# A minibinder against thioredoxin

The target is a thioredoxin from Eubacteriales, with the sequence: MLTELTNQNYNEVFSTEKPLVVEFYSPTCTHCKRTEAGLNEVAEEQGENVVIAKCDITANPALAQQYDVTQLPTLLFIKNGDIREKLVGFTHKLIIAENIKKLV

The starting design is a helical minibinder of 70 residues: QSAAARKRRKERLLRQFRRRAQSASVDEARELFARFVHEMTKDGDDDESEELVKLHKAYERLLARKAAAQ

A model of the two together, with the target as the first chain:
Amino acid sequence: MLTELTNQNYNEVFSTEKPLVVEFYSPTCTHCKRTEAGLNEVAEEQGENVVIAKCDITANPALAQQYDVTQLPTLLFIKNGDIREKLVGFTHKLIIAENIKKLV
Amino acid sequence: QSAAARKRRKERLLRQFRRRAQSASVDEARELFARFVHEMTKDGDDDESEELVKLHKAYERLLARKAAAQ
């Protein structure tokens, strides 16, 4: 189950030492729904080895601006606060998993 | 495009991946894998196919062979 990222829990979510994946999405984005299905599968497979969160840009425009999110979906792959990869558009679960491996 | 045509296209992509990845470095193989996953799934109606499973297995076997060679 994906954590909803907001300004309220930002510090908690980003404090993890685990690989962190953040999906920026909107409620009407079809490619986001398809990408999120893959994110849910990866979350189930990886369990406690990764933190996977999602951020609704319509509810959190400041976070979207902070990370220069201009197209949806956008996935950020983060380790120790550093963005290691930024992927835009539909991303298949196999690509998500591969990018998580690069963060280990 | 028919289901049969989509399957034949995926089979061709799998063969191309195997051929191109044989001489690739680990970094090149990763990029090829991502490109071929994208090509097999870009139409949006087949995120789970036999050919995609085979592509993934071929990629994992390739990485294992390259790690063993070091």

Every structure and binding effect described here is computed; none has been measured.

The binder's second and third helices lie against a target helix bearing L94, I95 and E98, and against the target's adjacent H92. The loop between these binder helices reaches the target's R34, E41 and K93. Substitutions always refer to the binder. Each variant is built on and compared with the baseline, the best design so far.

## The second helix and its loop

Q: Do V37I and D47N together improve complementarity with the target?

A: No, predicted binding worsens sharply. In the baseline, V37 rests against the target's H92, L94 and I95, while D47 forms a salt bridge with its R34. The variant has no reliable pose, so added bulk and lost charge are both suspects.

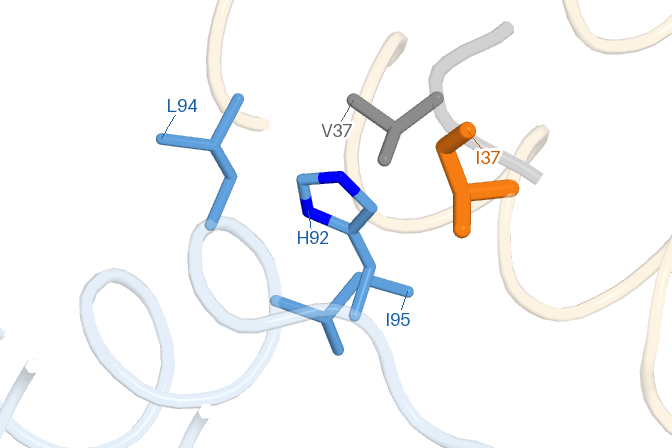
V37I beside target H92, L94 and I95, with the old side chain gray, the new one orange and target residues blue. Only one of the repeated predictions is pictured each time, with dashes for its possible hydrogen bonds; the text counts only contacts that most of the models share.

Q: How does binding shift, if at all, with T41S and D45P?

A: It is predicted to shift far downward. T41 touches the target's H92 and makes a backbone hydrogen bond with its R34, whereas D45 has no lasting contact. Serine removes a methyl group and proline stiffens the loop, but the model cannot place the variant confidently, and neither can be singled out.

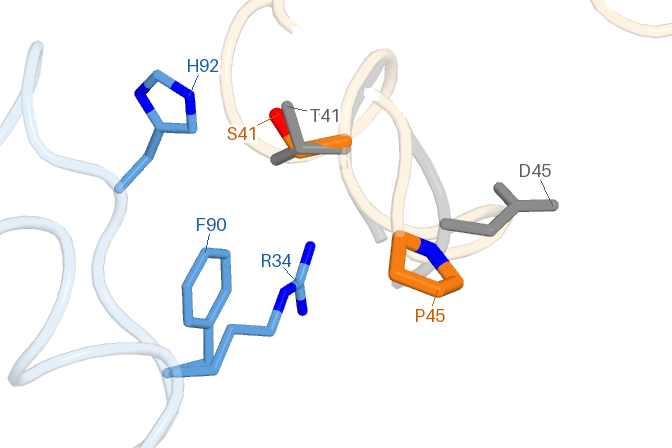
T41S and D45P, overlaid on the earlier pose, with target R34, F90 and H92.

Q: What happens if we go with K42I?

A: Predicted binding is roughly unchanged. Neither lysine nor isoleucine at this second-helix position keeps in touch with the target.

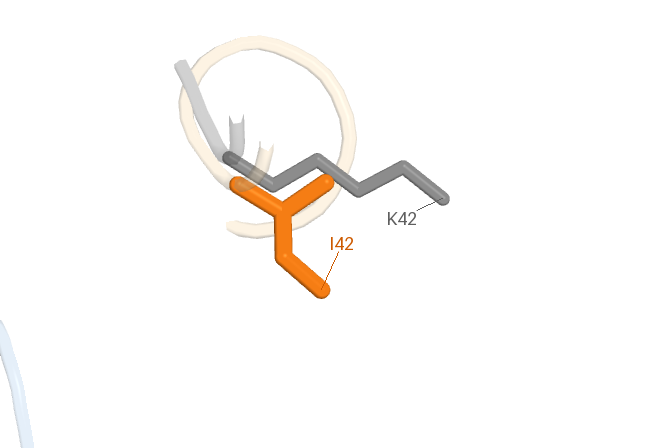
K42I, with no target residue near enough to draw.

Q: Does D47N alone improve the fit?

A: No, computed binding worsens. Aspartate pairs with the target's R34, and both touches its H92 and makes a backbone hydrogen bond with it. Asparagine, similar in size but neutral, keeps none of this, suggesting that the charge anchors the loop. The decline is milder than with V37I included, so that substitution probably does its own harm.

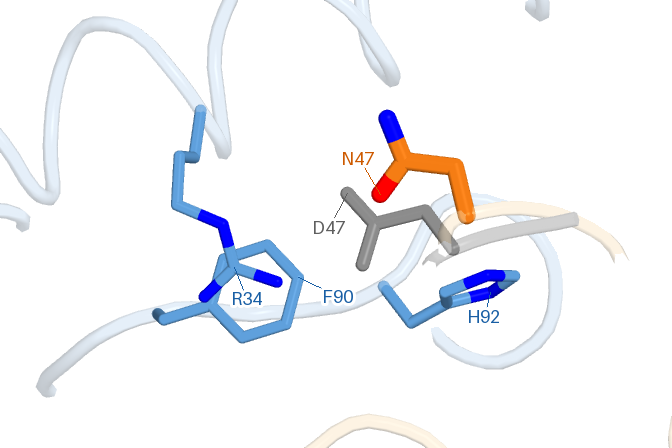
D47N with target R34, F90 and H92.

Q: Can you tell me how binding shifts with T41S and E48H?

A: It drops steeply in the prediction, and no dependable pose emerges. Both substitutions alter contacts: T41 meets the target's R34 and H92, and the loop's E48 pairs with its K93. Both failures involving T41S make serine a suspect, without yet isolating it.

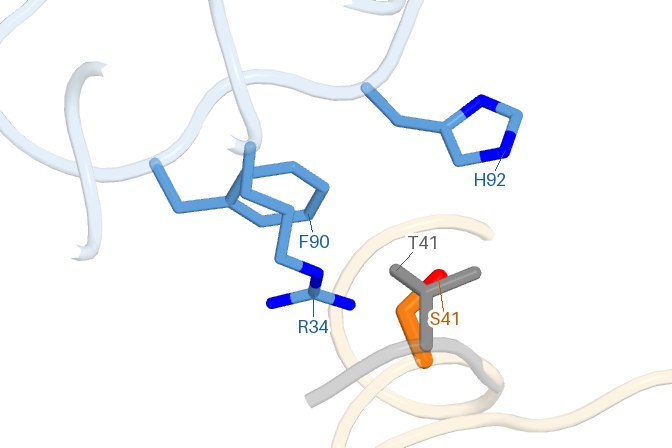
T41S, overlaid on the earlier pose, with target R34, F90 and H92.

Q: What happens with E48H and E50P?

A: Predicted binding improves, and this becomes the baseline. E48 has a salt bridge to the target's K93 but sits near its like-charged E41. Histidine gives up the bridge and instead touches and hydrogen-bonds to that glutamate, plausibly replacing repulsion with attraction. Position 50, early in the third helix, makes no steady contact before or after, though proline could help by shaping the backbone.

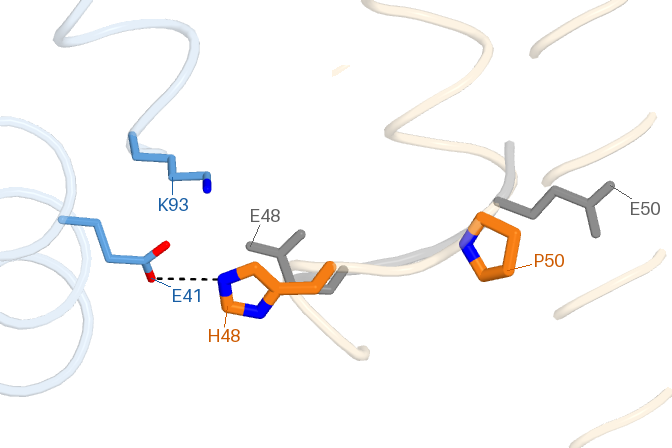
E48H and E50P with target E41 and K93.

## The central patch and its edges

Q: Do F33Y and A34N improve complementarity?

A: No, modelled binding is much worse, with no trustworthy pose. On the second helix, F33 lies against the target's L94 and E98, and A34 grazes its I95. Both substitutions bring polar groups to a largely nonpolar patch, which may be costly.

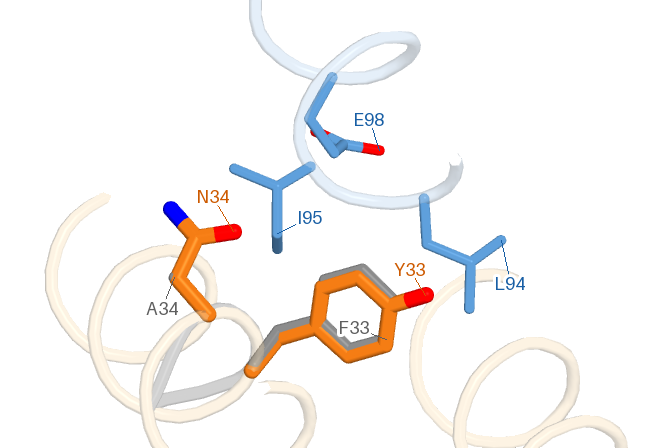
F33Y and A34N, overlaid on the earlier pose, with target L94, I95 and E98.

Q: How does binding shift with T41S by itself?

A: The prediction falls a long way, and the pose again becomes uncertain. Serine keeps the hydroxyl, so threonine's methyl group probably matters, perhaps by filling space beside the target's H92. This substitution could account for both earlier failures that include it.

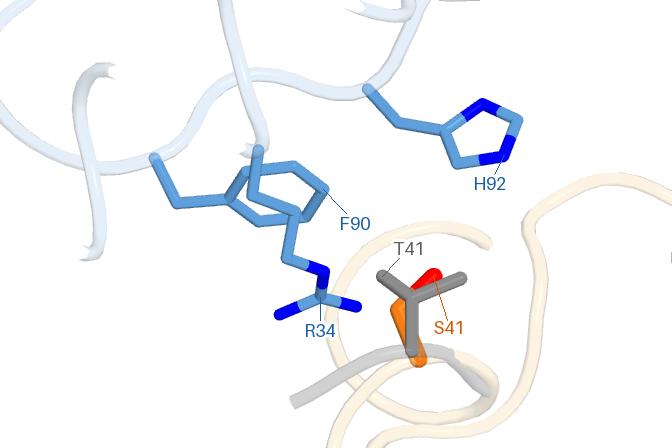
T41S, overlaid on the earlier pose, with target R34, F90 and H92.

Q: What if we go with F33I and A34G?

A: Predicted binding gets far weaker, and the binder cannot be placed with confidence. Isoleucine lacks the broad ring that covers the target's L94, while glycine removes the side chain near its I95 and tends to loosen helices. Either could be responsible.

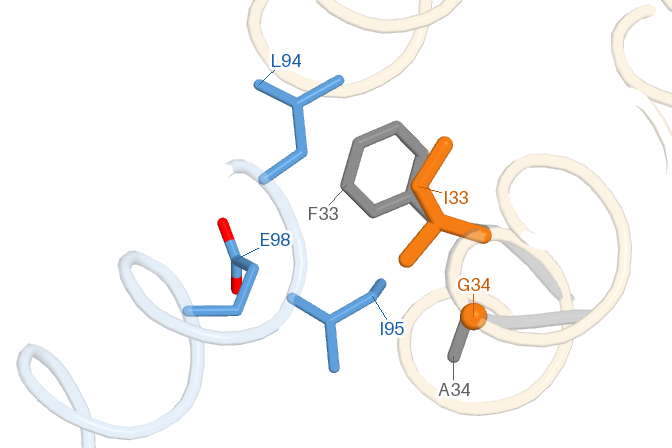
F33I and A34G, overlaid on the earlier pose, with target L94, I95 and E98.

Q: Do H48D and H56K make a better interface?

A: No, binding is predicted to worsen. Aspartate regains the salt bridge with the target's K93, but trades the hydrogen bond to its E41 for like-charge proximity. On the third helix, K56 touches the target's L94 just as histidine does, while the binder's L52 loses contact with that leucine.

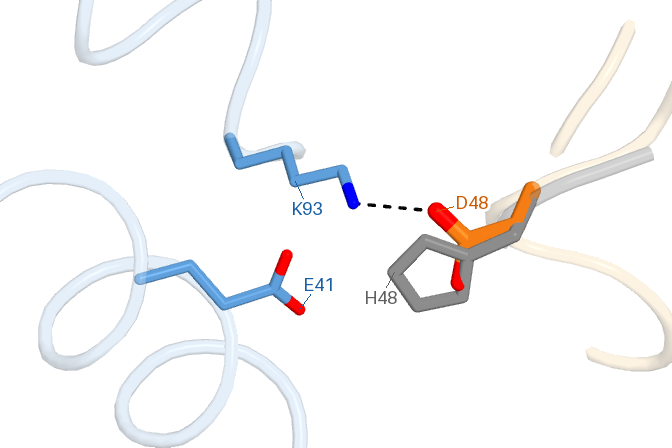
H48D with target E41 and K93.

Q: Does binding shift with H56K alone?

A: It hardly shifts in the prediction, and the baseline stays. Lysine still meets the target's L94, presumably through its hydrocarbon stem, and the binder's L52 again lets go of L94. That points to H48D as the cause of the previous decline.

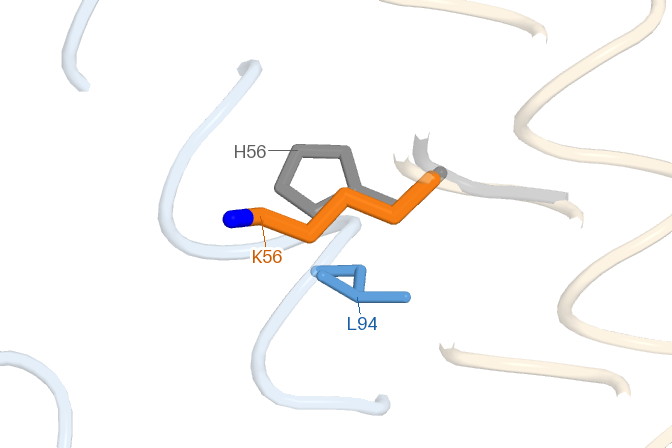
H56K with target L94.

Q: What happens with A34L?

A: Computed binding improves, giving a new baseline. Where alanine only brushes the target's I95, leucine settles against both I95 and E98. A larger, helix-friendly hydrophobic side chain appears to fill unused space.

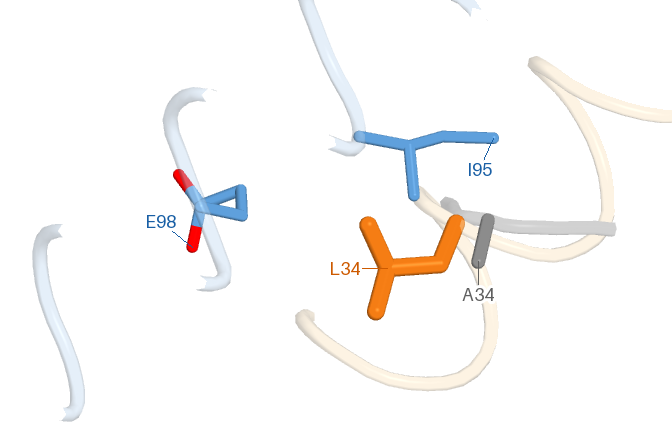
A34L with target I95 and E98.

Q: Do D45N and L52M improve the fit?

A: No, predicted binding worsens greatly. Position 45 skims the target's R34 either way, but loses its charge. L52, on the third helix, touches the target's H92 and L94; methionine keeps only H92. The binder's V37 also loses target L94, and its H48 loses the hydrogen bond to target E41. The disturbance is widespread, and its source is unresolved.

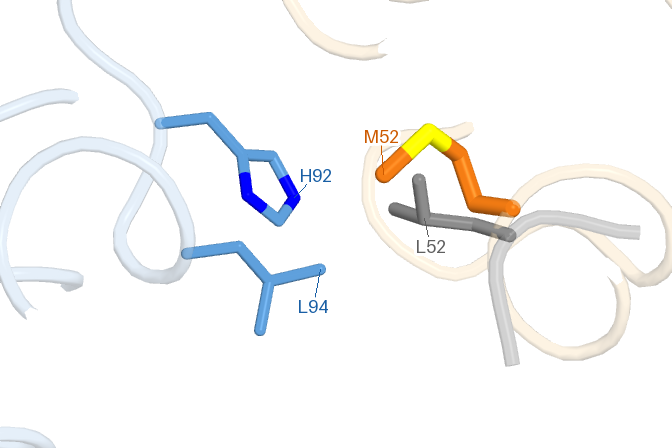
L52M with target H92 and L94.

Q: How does binding shift with V37R and L63Y?

A: It shifts far downward in the model, leaving no credible pose. Arginine puts a long, charged chain where valine nestles among the target's H92, L94 and I95. That seems likelier to hurt than replacing L63, which only grazes the target's K101, but they are not tested separately.

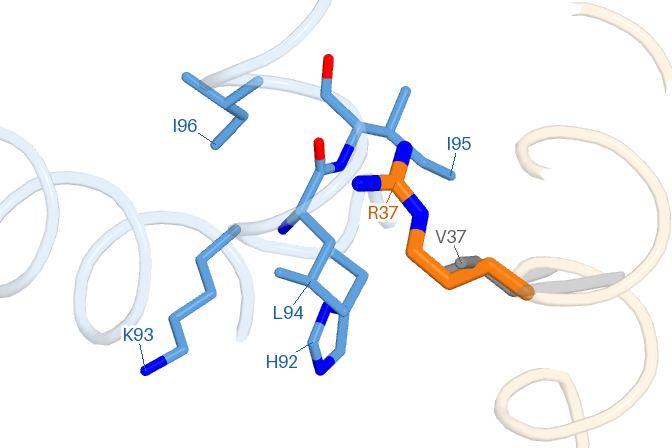
V37R, overlaid on the earlier pose, with target H92, K93, L94, I95 and I96.

## The loop and the outer helical contacts

Q: What happens if we go with G44D?

A: Predicted binding improves, and the substitution joins the baseline. Glycine scarcely reaches the target's R34; with aspartate, this loop position makes a backbone hydrogen bond with it, and the binder's D45 closes against it too. Extra negative charge may draw the loop toward the arginine. The gain comes despite the binder's L52 losing target L94.

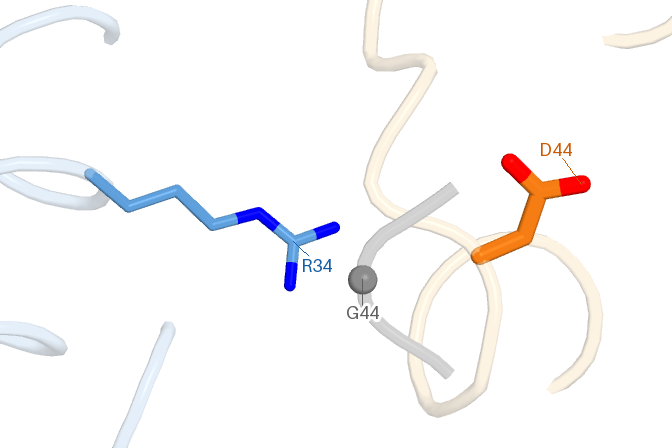
G44D with target R34.

Q: Does E60D improve complementarity?

A: No, predicted binding is essentially unchanged, so it is not kept. Neither acid at this third-helix position holds a target contact. The binder's R30 loses its salt bridge to the target's E98, at no evident cost.

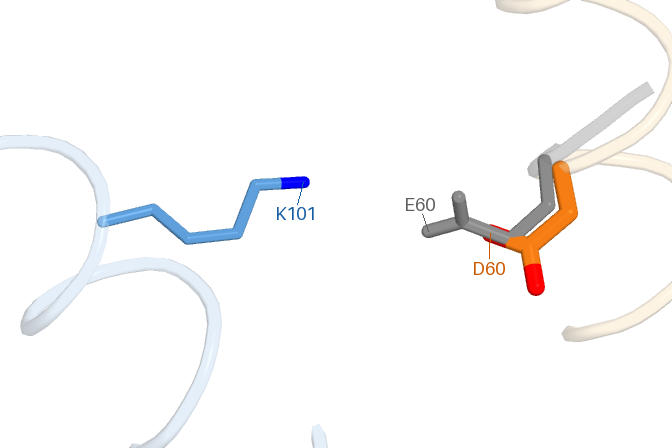
E60D with target K101.

Q: Can you tell me how binding shifts with R30S and Y59H?

A: It is predicted to fall sharply. R30, on the second helix, pairs with the target's E98 and touches its like-charged K102; Y59, on the third, touches and hydrogen-bonds to E98. Both smaller replacements hydrogen-bond to E98 but lose the packing, and the binder's H48 loses its hydrogen bond to target E41. Since the salt bridge seems dispensable in the previous variant, lost packing may matter more, though neither substitution is isolated.

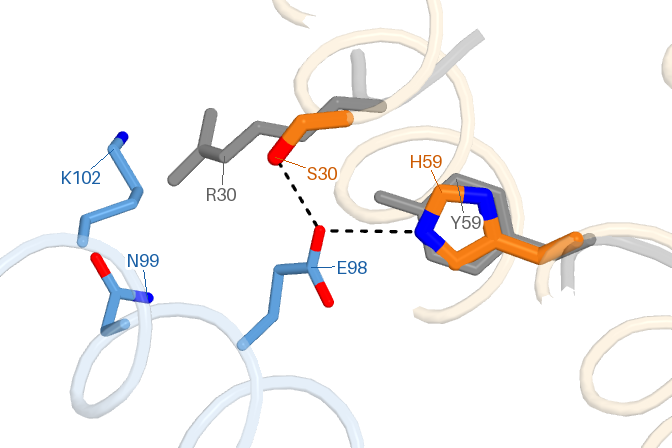
R30S and Y59H with target E98, N99 and K102.

## The whole interface

The best design carries A34L, G44D, E48H and E50P. It has a confidently modelled interface and is predicted to bind far better than the start.

Its sequence is: QSAAARKRRKERLLRQFRRRAQSASVDEARELFLRFVHEMTKDDDDDHSPELVKLHKAYERLLARKAAAQ

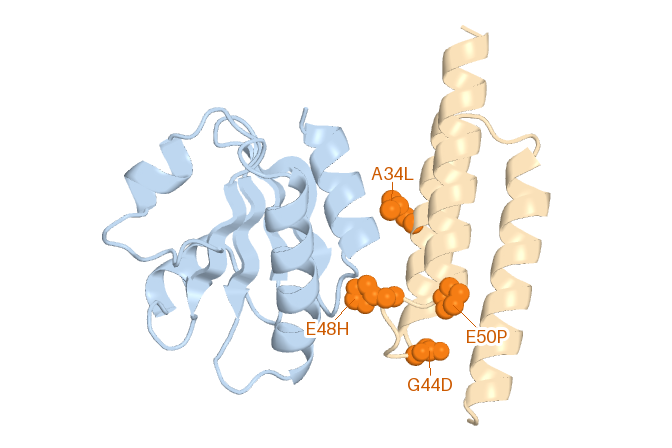
The final complex, with the target pale blue, the binder pale orange and side chains that differ from the start as orange spheres.

The predictions favor close, mostly hydrophobic cover over the target's H92, L94 and I95: phenylalanine at binder position 33, leucine at 34, valine at 37 and threonine at 41. Even trimming that threonine to serine is disfavored. Polar or charged replacements at 33, 34 and 37 fare badly, though only tested in pairs. Binder position 56 accepts histidine or lysine.

Around the target's R34, they favor an acidic loop, with aspartates at 44, 45 and 47; avoid neutralizing 47. Facing the target's E41, they prefer histidine at 48, adopted alongside proline at 50, over an acid, even one that pairs with target K93. At the target's E98, they favor keeping the binder's large R30 and Y59, which provide packing as well as polar contacts.